Substitutions in a minibinder against ripening-related protein 2

Target sequence: MSHKKMTMSCLVVLALLLATLRPGKGHSCEDCCEAGKAYPTYRCSPPVVAGATRAIMTLNDFDEGGDGGDPSACDAVFHRNSERVVALSTGWYAGGSRCGDRIRIRANGRSVLAKVVDECDREHAFQPPCRNNVVDASQAVWDALGITGEEVGEYGITWSDA

Starting binder, 92 residues: EVKYLSDNLFEIEIDDDLDGIDVFVRPTVLFFDNDDDDKVDVSITITIVYNEDGEEIQIFYEFDMTVPNTEDYKDEVKVIAIDKVKEILSSQ

Computed backbone of the complex, before any changes:
């Protein structure tokens, strides 16, 4: 997308072109945070940007008995850490509307599909994994992105609806 | 004053005491490749969290920019991020 300011006519034409090119899953940004506005914590997430929503990826243990706690919110079961699964910040979880859907994560020069199975909410306290811009991912996602060693834990990514 | 969490992510440590209110300010900086190898894309996010009447309240800011890909770009962005935090806190 161009960084230049566009005229009203150019914006209308671009919108029409996008509408004809991409019939896909879209999630409402009804719970997206407006900058500078006060919200209950972790209730909303930054706006989703088509193609590349910027986020912090964290590591979660989805398995029974792991530090993630309860069964996954989407399906009420635990998932294996060998599955490519993620929990999303509350605003991106979007009330379960992304449950079972896949997102594409891009980092470290790689791209990985992962299934949304859970919500990363405020009940993990104010720990970094539960900020409003978090994709909390299984070890399998980290492995597939080739991120190892000291870089595992918190890493900058982009994601998109797949 | 800066905590590097990974190669493309750091967090700025700042004082969390503001007059009369217990406030946590958590600025993070993300770095992404630009199509132009001489540039780096940057996202500065600033989250302010405080308690009010037993409820945790969040205010969120995000500043996106592109900077030259110099050897010191991370230090340059750190200064910018600190200035953004100061501007936001002074406006409260």
């Amino acid at each position: 997308m161009s960084h230049k300011k566009m005229t009203m006519s150019c914006l209308v034409v671009l919108a029409l072109l996008l509408a004809t090119l991409r019939p896909g899953k879209g999630h409402s940004c009804e719970d997206c945070c407006e900058a500078g506005k006060a919200y209950p914590t972790y209730r909303c997430s930054p706006p989703v940007v088509a193609g590349a929503t910027r986020a912090i990826m964290t590591l979660n243990d989805f398995d029974e008995g792991g530090d993630g706690g309860d069964p996954s919110a989407c399906d009420a079961v635990f998932h294996r850490n060998s599955e490519r699964v993620v929990a999303l910040s509350t605003g991106w979880y979007a009330g379960g509307s992304r449950c079972g859907d896949r997102i594409r994560i891009r980092a470290n020069g790689r791209s990985v599909l992962a299934k949304v199975v859970d919500e990363c909410d405020r009940e993990h306290a104010f720990q970094p994994p539960c900020r409003n811009n978090v994709v909390d991912a299984s070890q399998a996602v980290w492995d597939a992105l080739g991120i190892t060693g000291e870089e595992v834990g918190e890493y900058g990514i982009t994601w998109s609806d797949a | 004053e800066v905590k590097y969490l990974s190669d493309n992510l750091f967090e700025i440590e700042i004082d969390d005491d503001l007059d009369g209110i217990d406030v946590f300010v958590r600025p993070t900086v993300l770095f992404f490749d630009n199509d132009d190898d001489d540039k780096v894309d940057v996202s500065i996010t600033i989250t302010i969290v405080y308690n009010e009447d037993g409820e945790e309240i969040q205010i969120f800011y995000e500043f996106d920019m592109t900077v030259p890909n110099t050897e010191d770009y991370k230090d340059e962005v750190k200064v910018i991020a600190i200035d953004k935090v100061k501007e936001i806190l002074s406006s409260q």

The target was a flowering-plant protein. In the starting model, the binder's fifth strand paired with the target loop from Gly36 to Tyr42, while binder residues 5 to 9 lay against target Glu151 and Glu154 to Gly156. Target Arg54 formed salt bridges with binder Asp41 and Asp64, and target Arg131 with binder Glu11.

All structures and outcomes were computed rather than measured, with each change judged from the predicted interface. Each design was built on the best so far, the incumbent, and compared with it.

Introducing E11R and E56L brought a large decline in predicted binding. Binder Glu11 had paired with target Arg131, and binder Glu56 had lain against target Thr41, backbone bonded to backbone. The variant could not be placed reliably, but an arginine facing Arg131 plausibly turned attraction into repulsion.

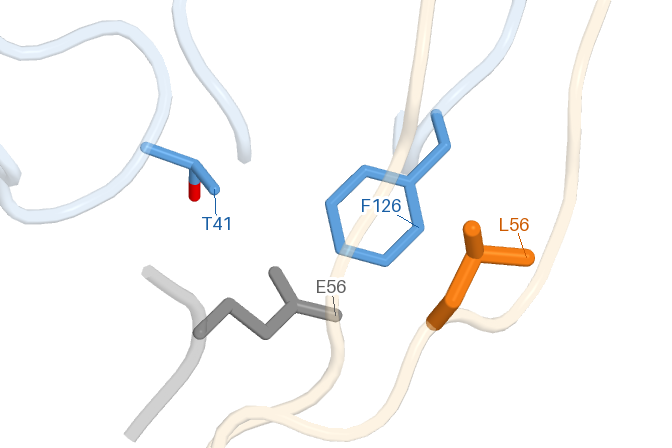
E56L near target Thr41 and Phe126, with the old side chain gray, the new one orange and target residues blue. In every panel, a dashed line is a polar contact in that particular model; the text counts only contacts that most of the models share.

Set against the incumbent, the L5K and D41Y design was predicted to bind about equally well and was not kept. In a different pose, binder Lys5 only grazed target Glu154, where leucine had packed. Binder Tyr41 rested on target Arg54 in place of a salt bridge, suggesting that this charge pair was dispensable.

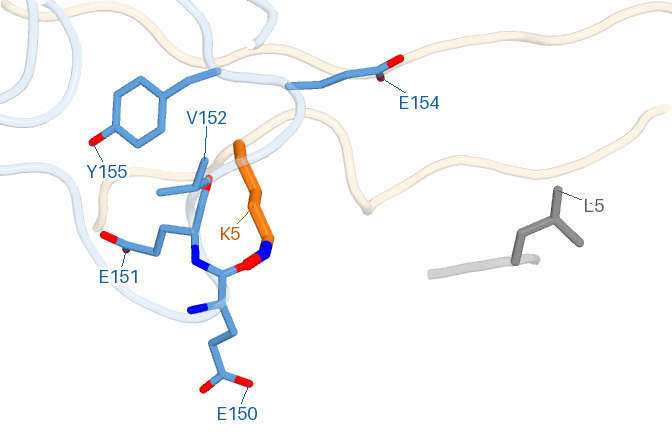
L5K near target Glu151, Glu154 and Tyr155.

Engineered into the incumbent, E11K and E56D greatly loosened modelled binding. No dependable pose emerged. Lysine again put a positive charge where the binder had met target Arg131, though the shorter acid at position 56 could not yet be cleared.

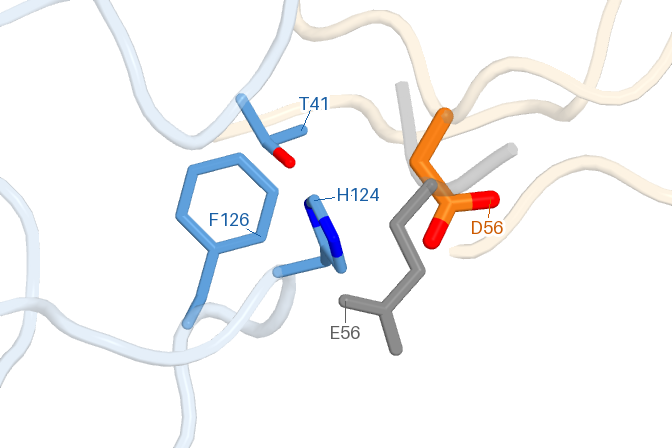
E56D near target Thr41, His124 and Phe126.

E11G and I59A rendered the binder far less potent in prediction, and its placement was uncertain. Glycine removed the acid facing target Arg131, while alanine trimmed a side chain that had covered target Gly36, Lys37 and Ala38. Either loss could have mattered.

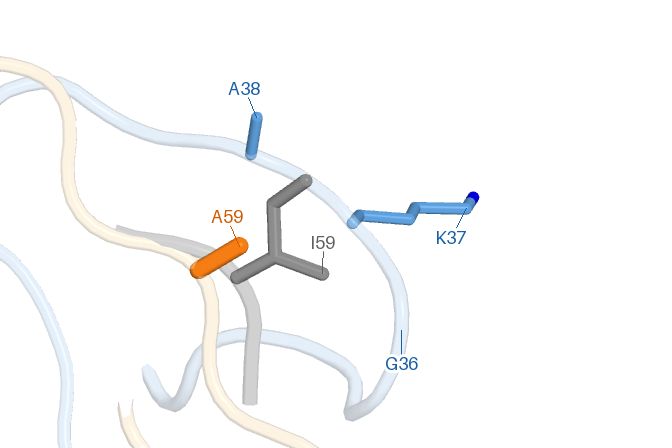
I59A near target Gly36, Lys37 and Ala38.

In silico, the E56D and I57L design's affinity improved, and it became the incumbent. Binder Asp56 kept the backbone bond and packing with target Thr41. Binder Leu57 gave up isoleucine's contact with target Ala38 and only brushed Tyr39 to Thr41. These contacts did not explain the gain, but Asp56 was evidently acceptable, which cast suspicion on E11K in the earlier pairing.

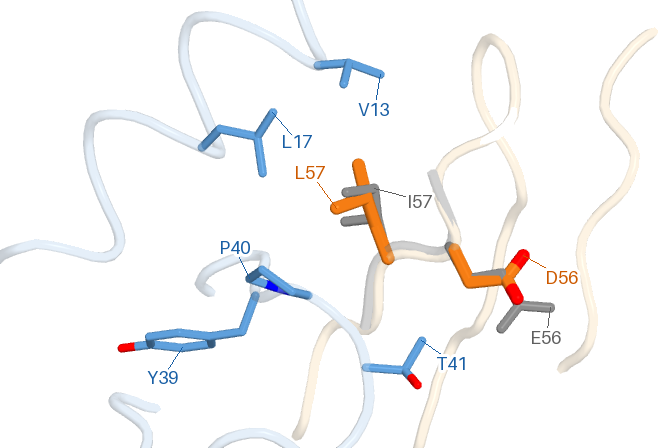
E56D and I57L near target Tyr39, Pro40 and Thr41.

Introducing D7S and F60M improved predicted binding, and both were carried forward. Binder Ser7 kept the backbone bond to target Glu151 and added a hydrogen bond, where aspartate had set one acid near another. Flexible binder Met60 retained phenylalanine's contacts with target Gly36, Pro46 and Asn132 and also reached Cys33. Binder Gln58 gained a bond to Asn132, while binder Asp56 stopped packing on target Thr41. Either substitution might have supplied the benefit.

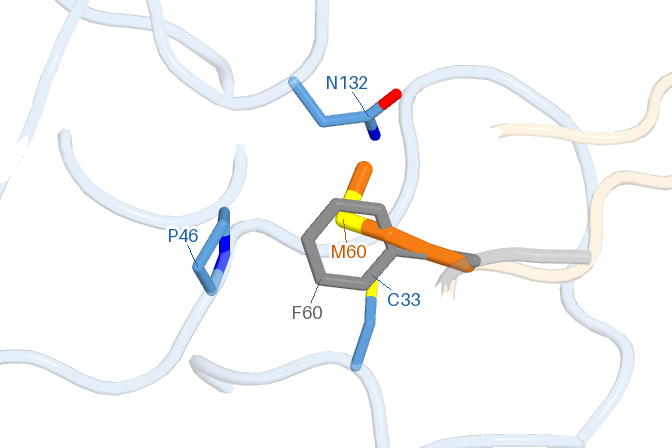
F60M near target Cys33, Pro46 and Asn132.

Compared with the incumbent, the V42Q and D64N design was predicted to bind much more weakly. Binder Val42's backbone bond and Asp64's salt bridge, both to target Arg54, disappeared. Contacts also rearranged along the binder's first strand, so the damage seemed to extend beyond that arginine.

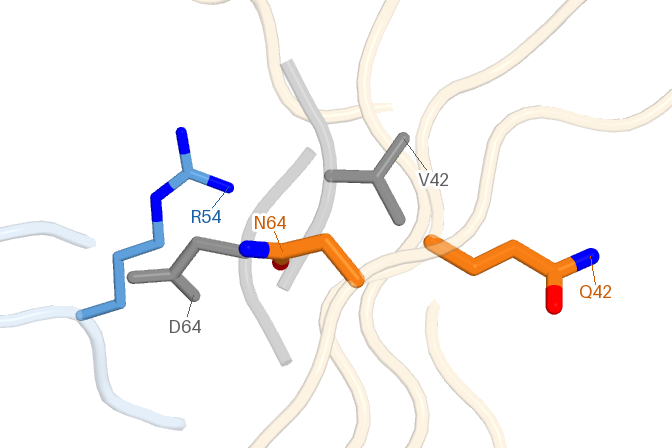
V42Q and D64N near target Arg54.

Engineered into the incumbent, Q58E and D64E tightened modelled binding and were retained. Binder Glu58 reproduced glutamine's backbone pairing with target Tyr39, packing on Thr41 and hydrogen bonds to Tyr42's backbone and Asn132. A carboxylate may have accepted those bonds more strongly. Binder Asp56 regained its packing on target Thr41, while Met60 left Asn132. Binder Glu64 hardly reached target Arg54, so that salt bridge, too, appeared dispensable.

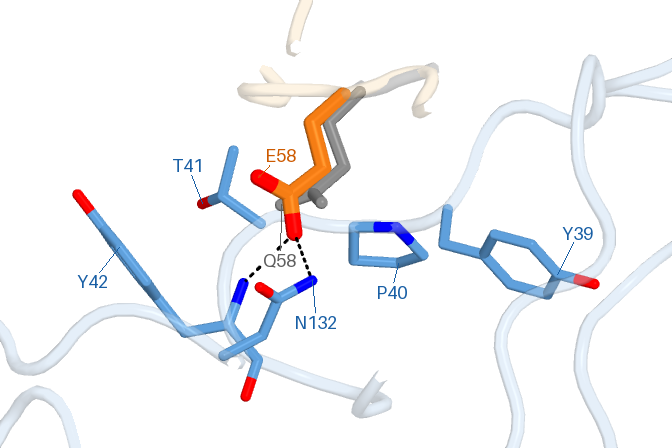
Q58E near target Tyr39 to Tyr42 and Asn132.

L5I and E58Q rendered the binder far less potent in prediction, with no trustworthy pose. Binder Leu5 had packed on target Glu154, and isoleucine branches closer to the backbone. Glutamine had served at position 58 in earlier incumbents, so the reversion alone was an unconvincing explanation.

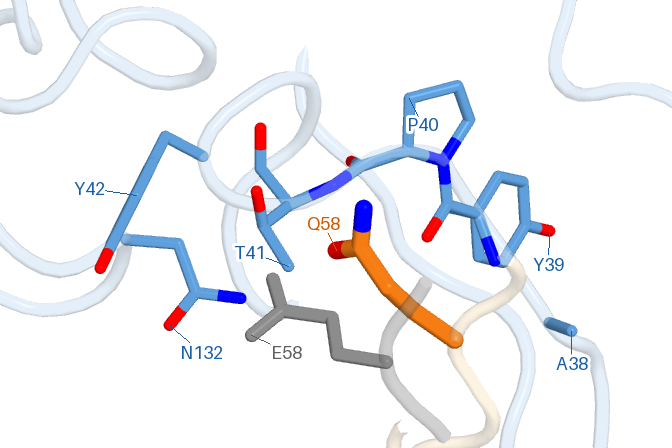
E58Q near target Ala38 to Tyr42 and Asn132.

In silico, the D56A and D75E design's affinity declined sharply. Binder Ala56 kept the backbone bond to target Thr41 but lost the packing, and binder Phe32 left target Gly156. Position 75, in the binder's helix, had no lasting target contact with either acid, making D56A the likelier cause.

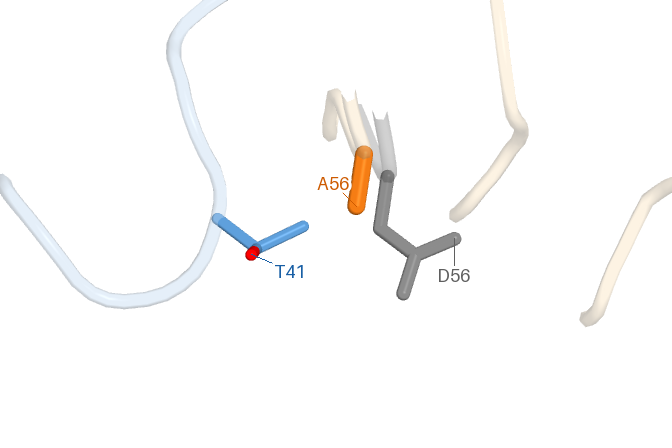
D56A near target Thr41.

Introducing D56A with E62N brought a large drop in predicted binding. Again binder Ala56 held only the backbone bond to target Thr41. Binder Asn62 lost glutamate's faint contact with target Pro46 and Pro47, and binder Ser43 came off target Arg54.

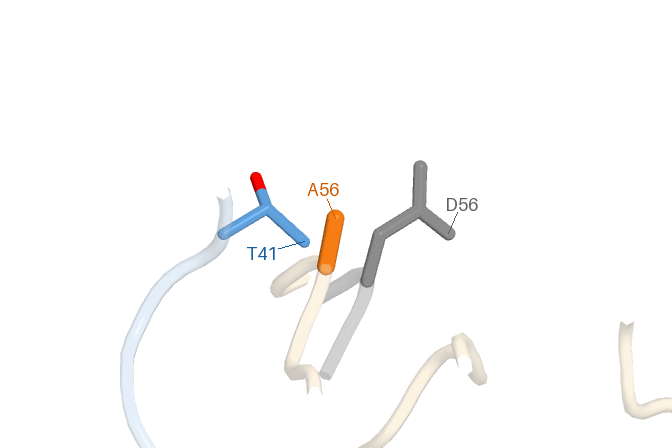
D56A near target Thr41.

Against the incumbent, the V23L and D56A design was predicted to bind far more weakly. Binder position 23 made no sustained target contact before or after. The pose shifted, yet binder Ala56 still packed on target Thr41, so lost packing could not explain every D56A result. Their consistency suggested a role for the acid itself, although D56A was never tested alone.

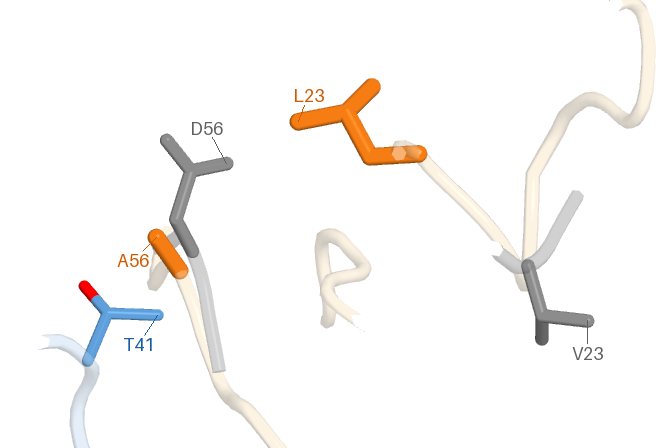
V23L and D56A, with target Thr41.

Engineered into the incumbent, L18E and I21K loosened modelled binding. Neither binder position held a steady target contact, but the pose moved, separating binder Leu9 from target Tyr155 and binder Phe32 from Gly156. Charging two hydrophobic strand positions may have disturbed the binder's own sheet.

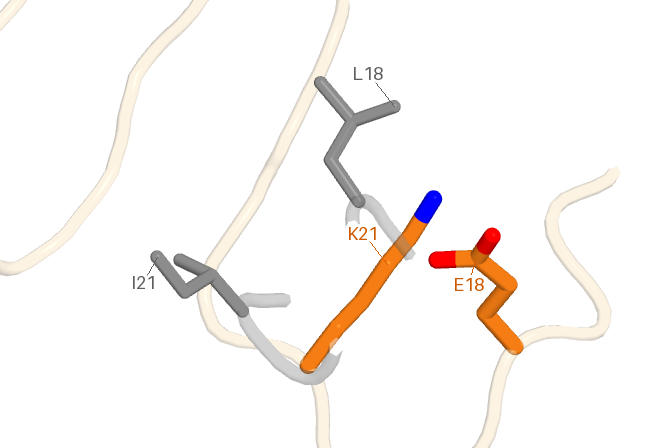
L18E and I21K, with no target residue close enough to draw.

E11M and E58D rendered the binder much less potent in prediction. Uncharged binder Met11 lost the salt bridge to target Arg131. Binder Asp58, one carbon shorter than glutamate, lost all its contacts with target Tyr39, Thr41, Tyr42 and Asn132, perhaps for lack of reach. In the shifted pose, a salt bridge from binder Asp41 to target Arg54 did not compensate.

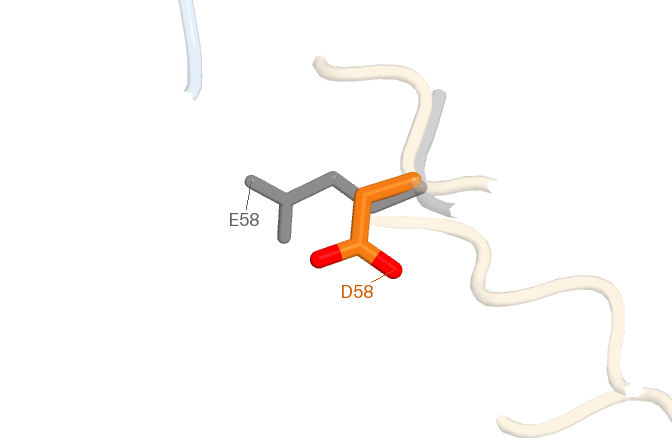
E58D, with no target residue close enough to draw.

In silico, the E11A and I21V design's affinity fell steeply. Binder Ala11 could not pair with target Arg131, and binder Phe32 and Ser43 lost packing on target Gly156 and Arg54, respectively. Since I21V was a conservative substitution at a position without lasting target contact, the missing acid was the stronger suspect.

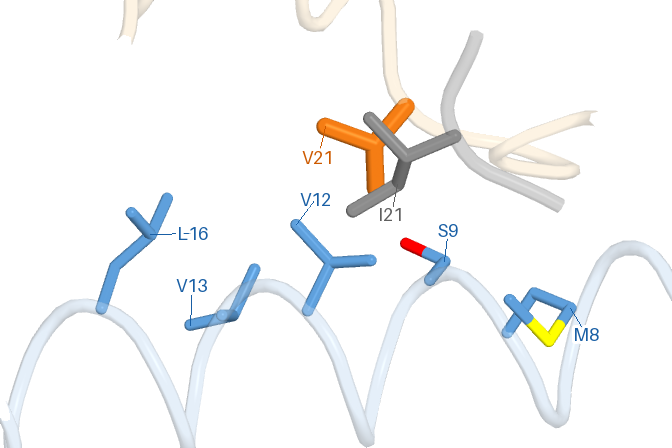
I21V near target Met8, Ser9, Val12, Val13 and Leu16.

Introducing E11G and E64Y produced a large decline in predicted binding. The pose shifted and the binder's salt bridge to target Arg131 vanished. Binder Tyr64 packed on target Arg54, which glutamate had merely skimmed, and binder Ser43 traded packing there for a hydrogen bond. These additions apparently could not replace Glu11.

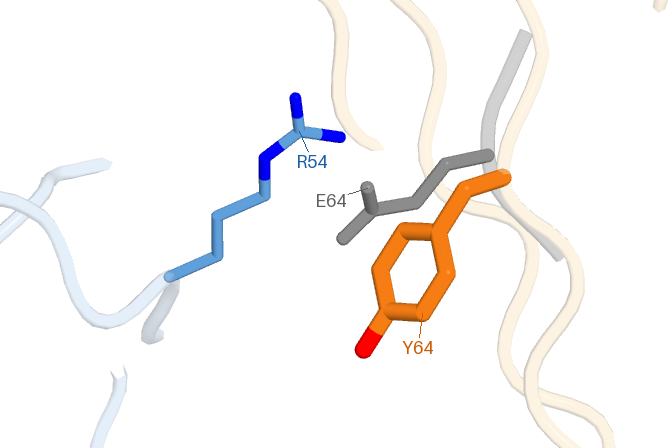
E64Y near target Arg54.

Beside the incumbent, the S6V and L57H design was predicted to bind much more weakly. Binder Ser6 had bonded to target Glu154's backbone and packed on Tyr155. Valine, which lacks a hydroxyl, did neither. Binder His57 packed more closely than leucine on target Tyr39 and Pro40, but the pose moved and binder Leu5, Phe32 and Val42 also lost contacts.

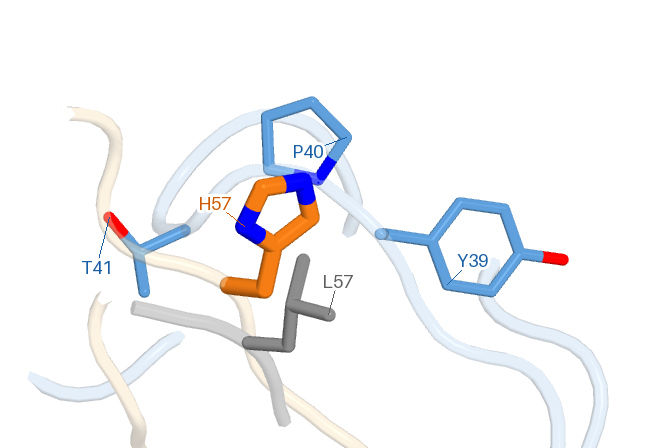
L57H near target Tyr39, Pro40 and Thr41.

Engineered into the incumbent, E58S and E62V loosened modelled binding. Binder Ser58 kept only the backbone pairing with target Tyr39, probably being too short for glutamate's other contacts. Binder Val62 lost the light touch on target Pro46 and Pro47. A salt bridge from binder Glu64 to target Arg54 did not make up the difference.

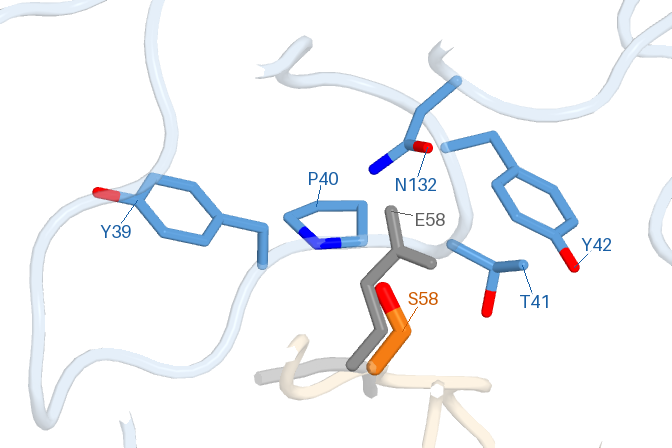
E58S near target Tyr39 to Tyr42 and Asn132.

The best design was therefore the incumbent carrying D7S, E56D, I57L, Q58E, F60M and D64E. Its interface was modelled confidently, and it was predicted to bind far better than the starting binder.

Final binder: EVKYLSSNLFEIEIDDDLDGIDVFVRPTVLFFDNDDDDKVDVSITITIVYNEDGEDLEIMYEFEMTVPNTEDYKDEVKVIAIDKVKEILSSQ

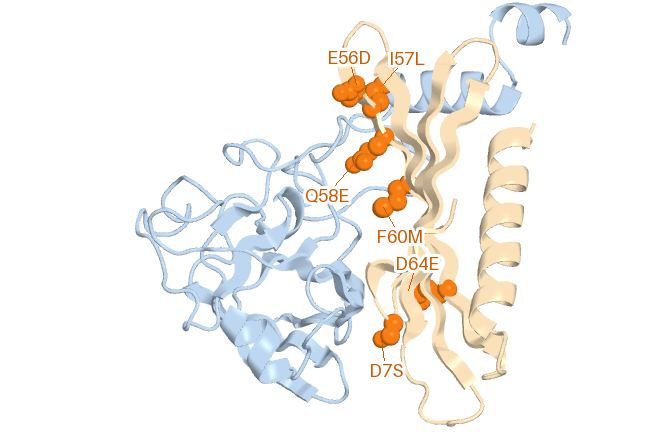
The final complex, with the target pale blue, the binder pale orange and the side chains that differ from the start as orange spheres.

Because substitutions came in pairs, the preferences at single positions remained inferences. The predictions favored a binder strand paired with the target's Gly36 to Tyr42 loop, carrying aspartate at 56, glutamate at 58 to reach Tyr42 and Asn132, and hydrophobic side chains at 59 and 60, with methionine at the latter. They also favored binder Glu11 opposite target Arg131, since every design that replaced it fared far worse. Along target Glu151 to Gly156, they favored small hydrogen-bonding serines at binder positions 6 and 7, with Leu9 and Phe32 packing nearby. Salt bridges to target Arg54 appeared optional, though the best design kept its Val42 backbone bond there. The changes to avoid, on these predictions, were neutral or positive residues at binder position 11, alanine at 56, shorter side chains at 58, valine at 6, and charges at the hydrophobic positions 18 and 21.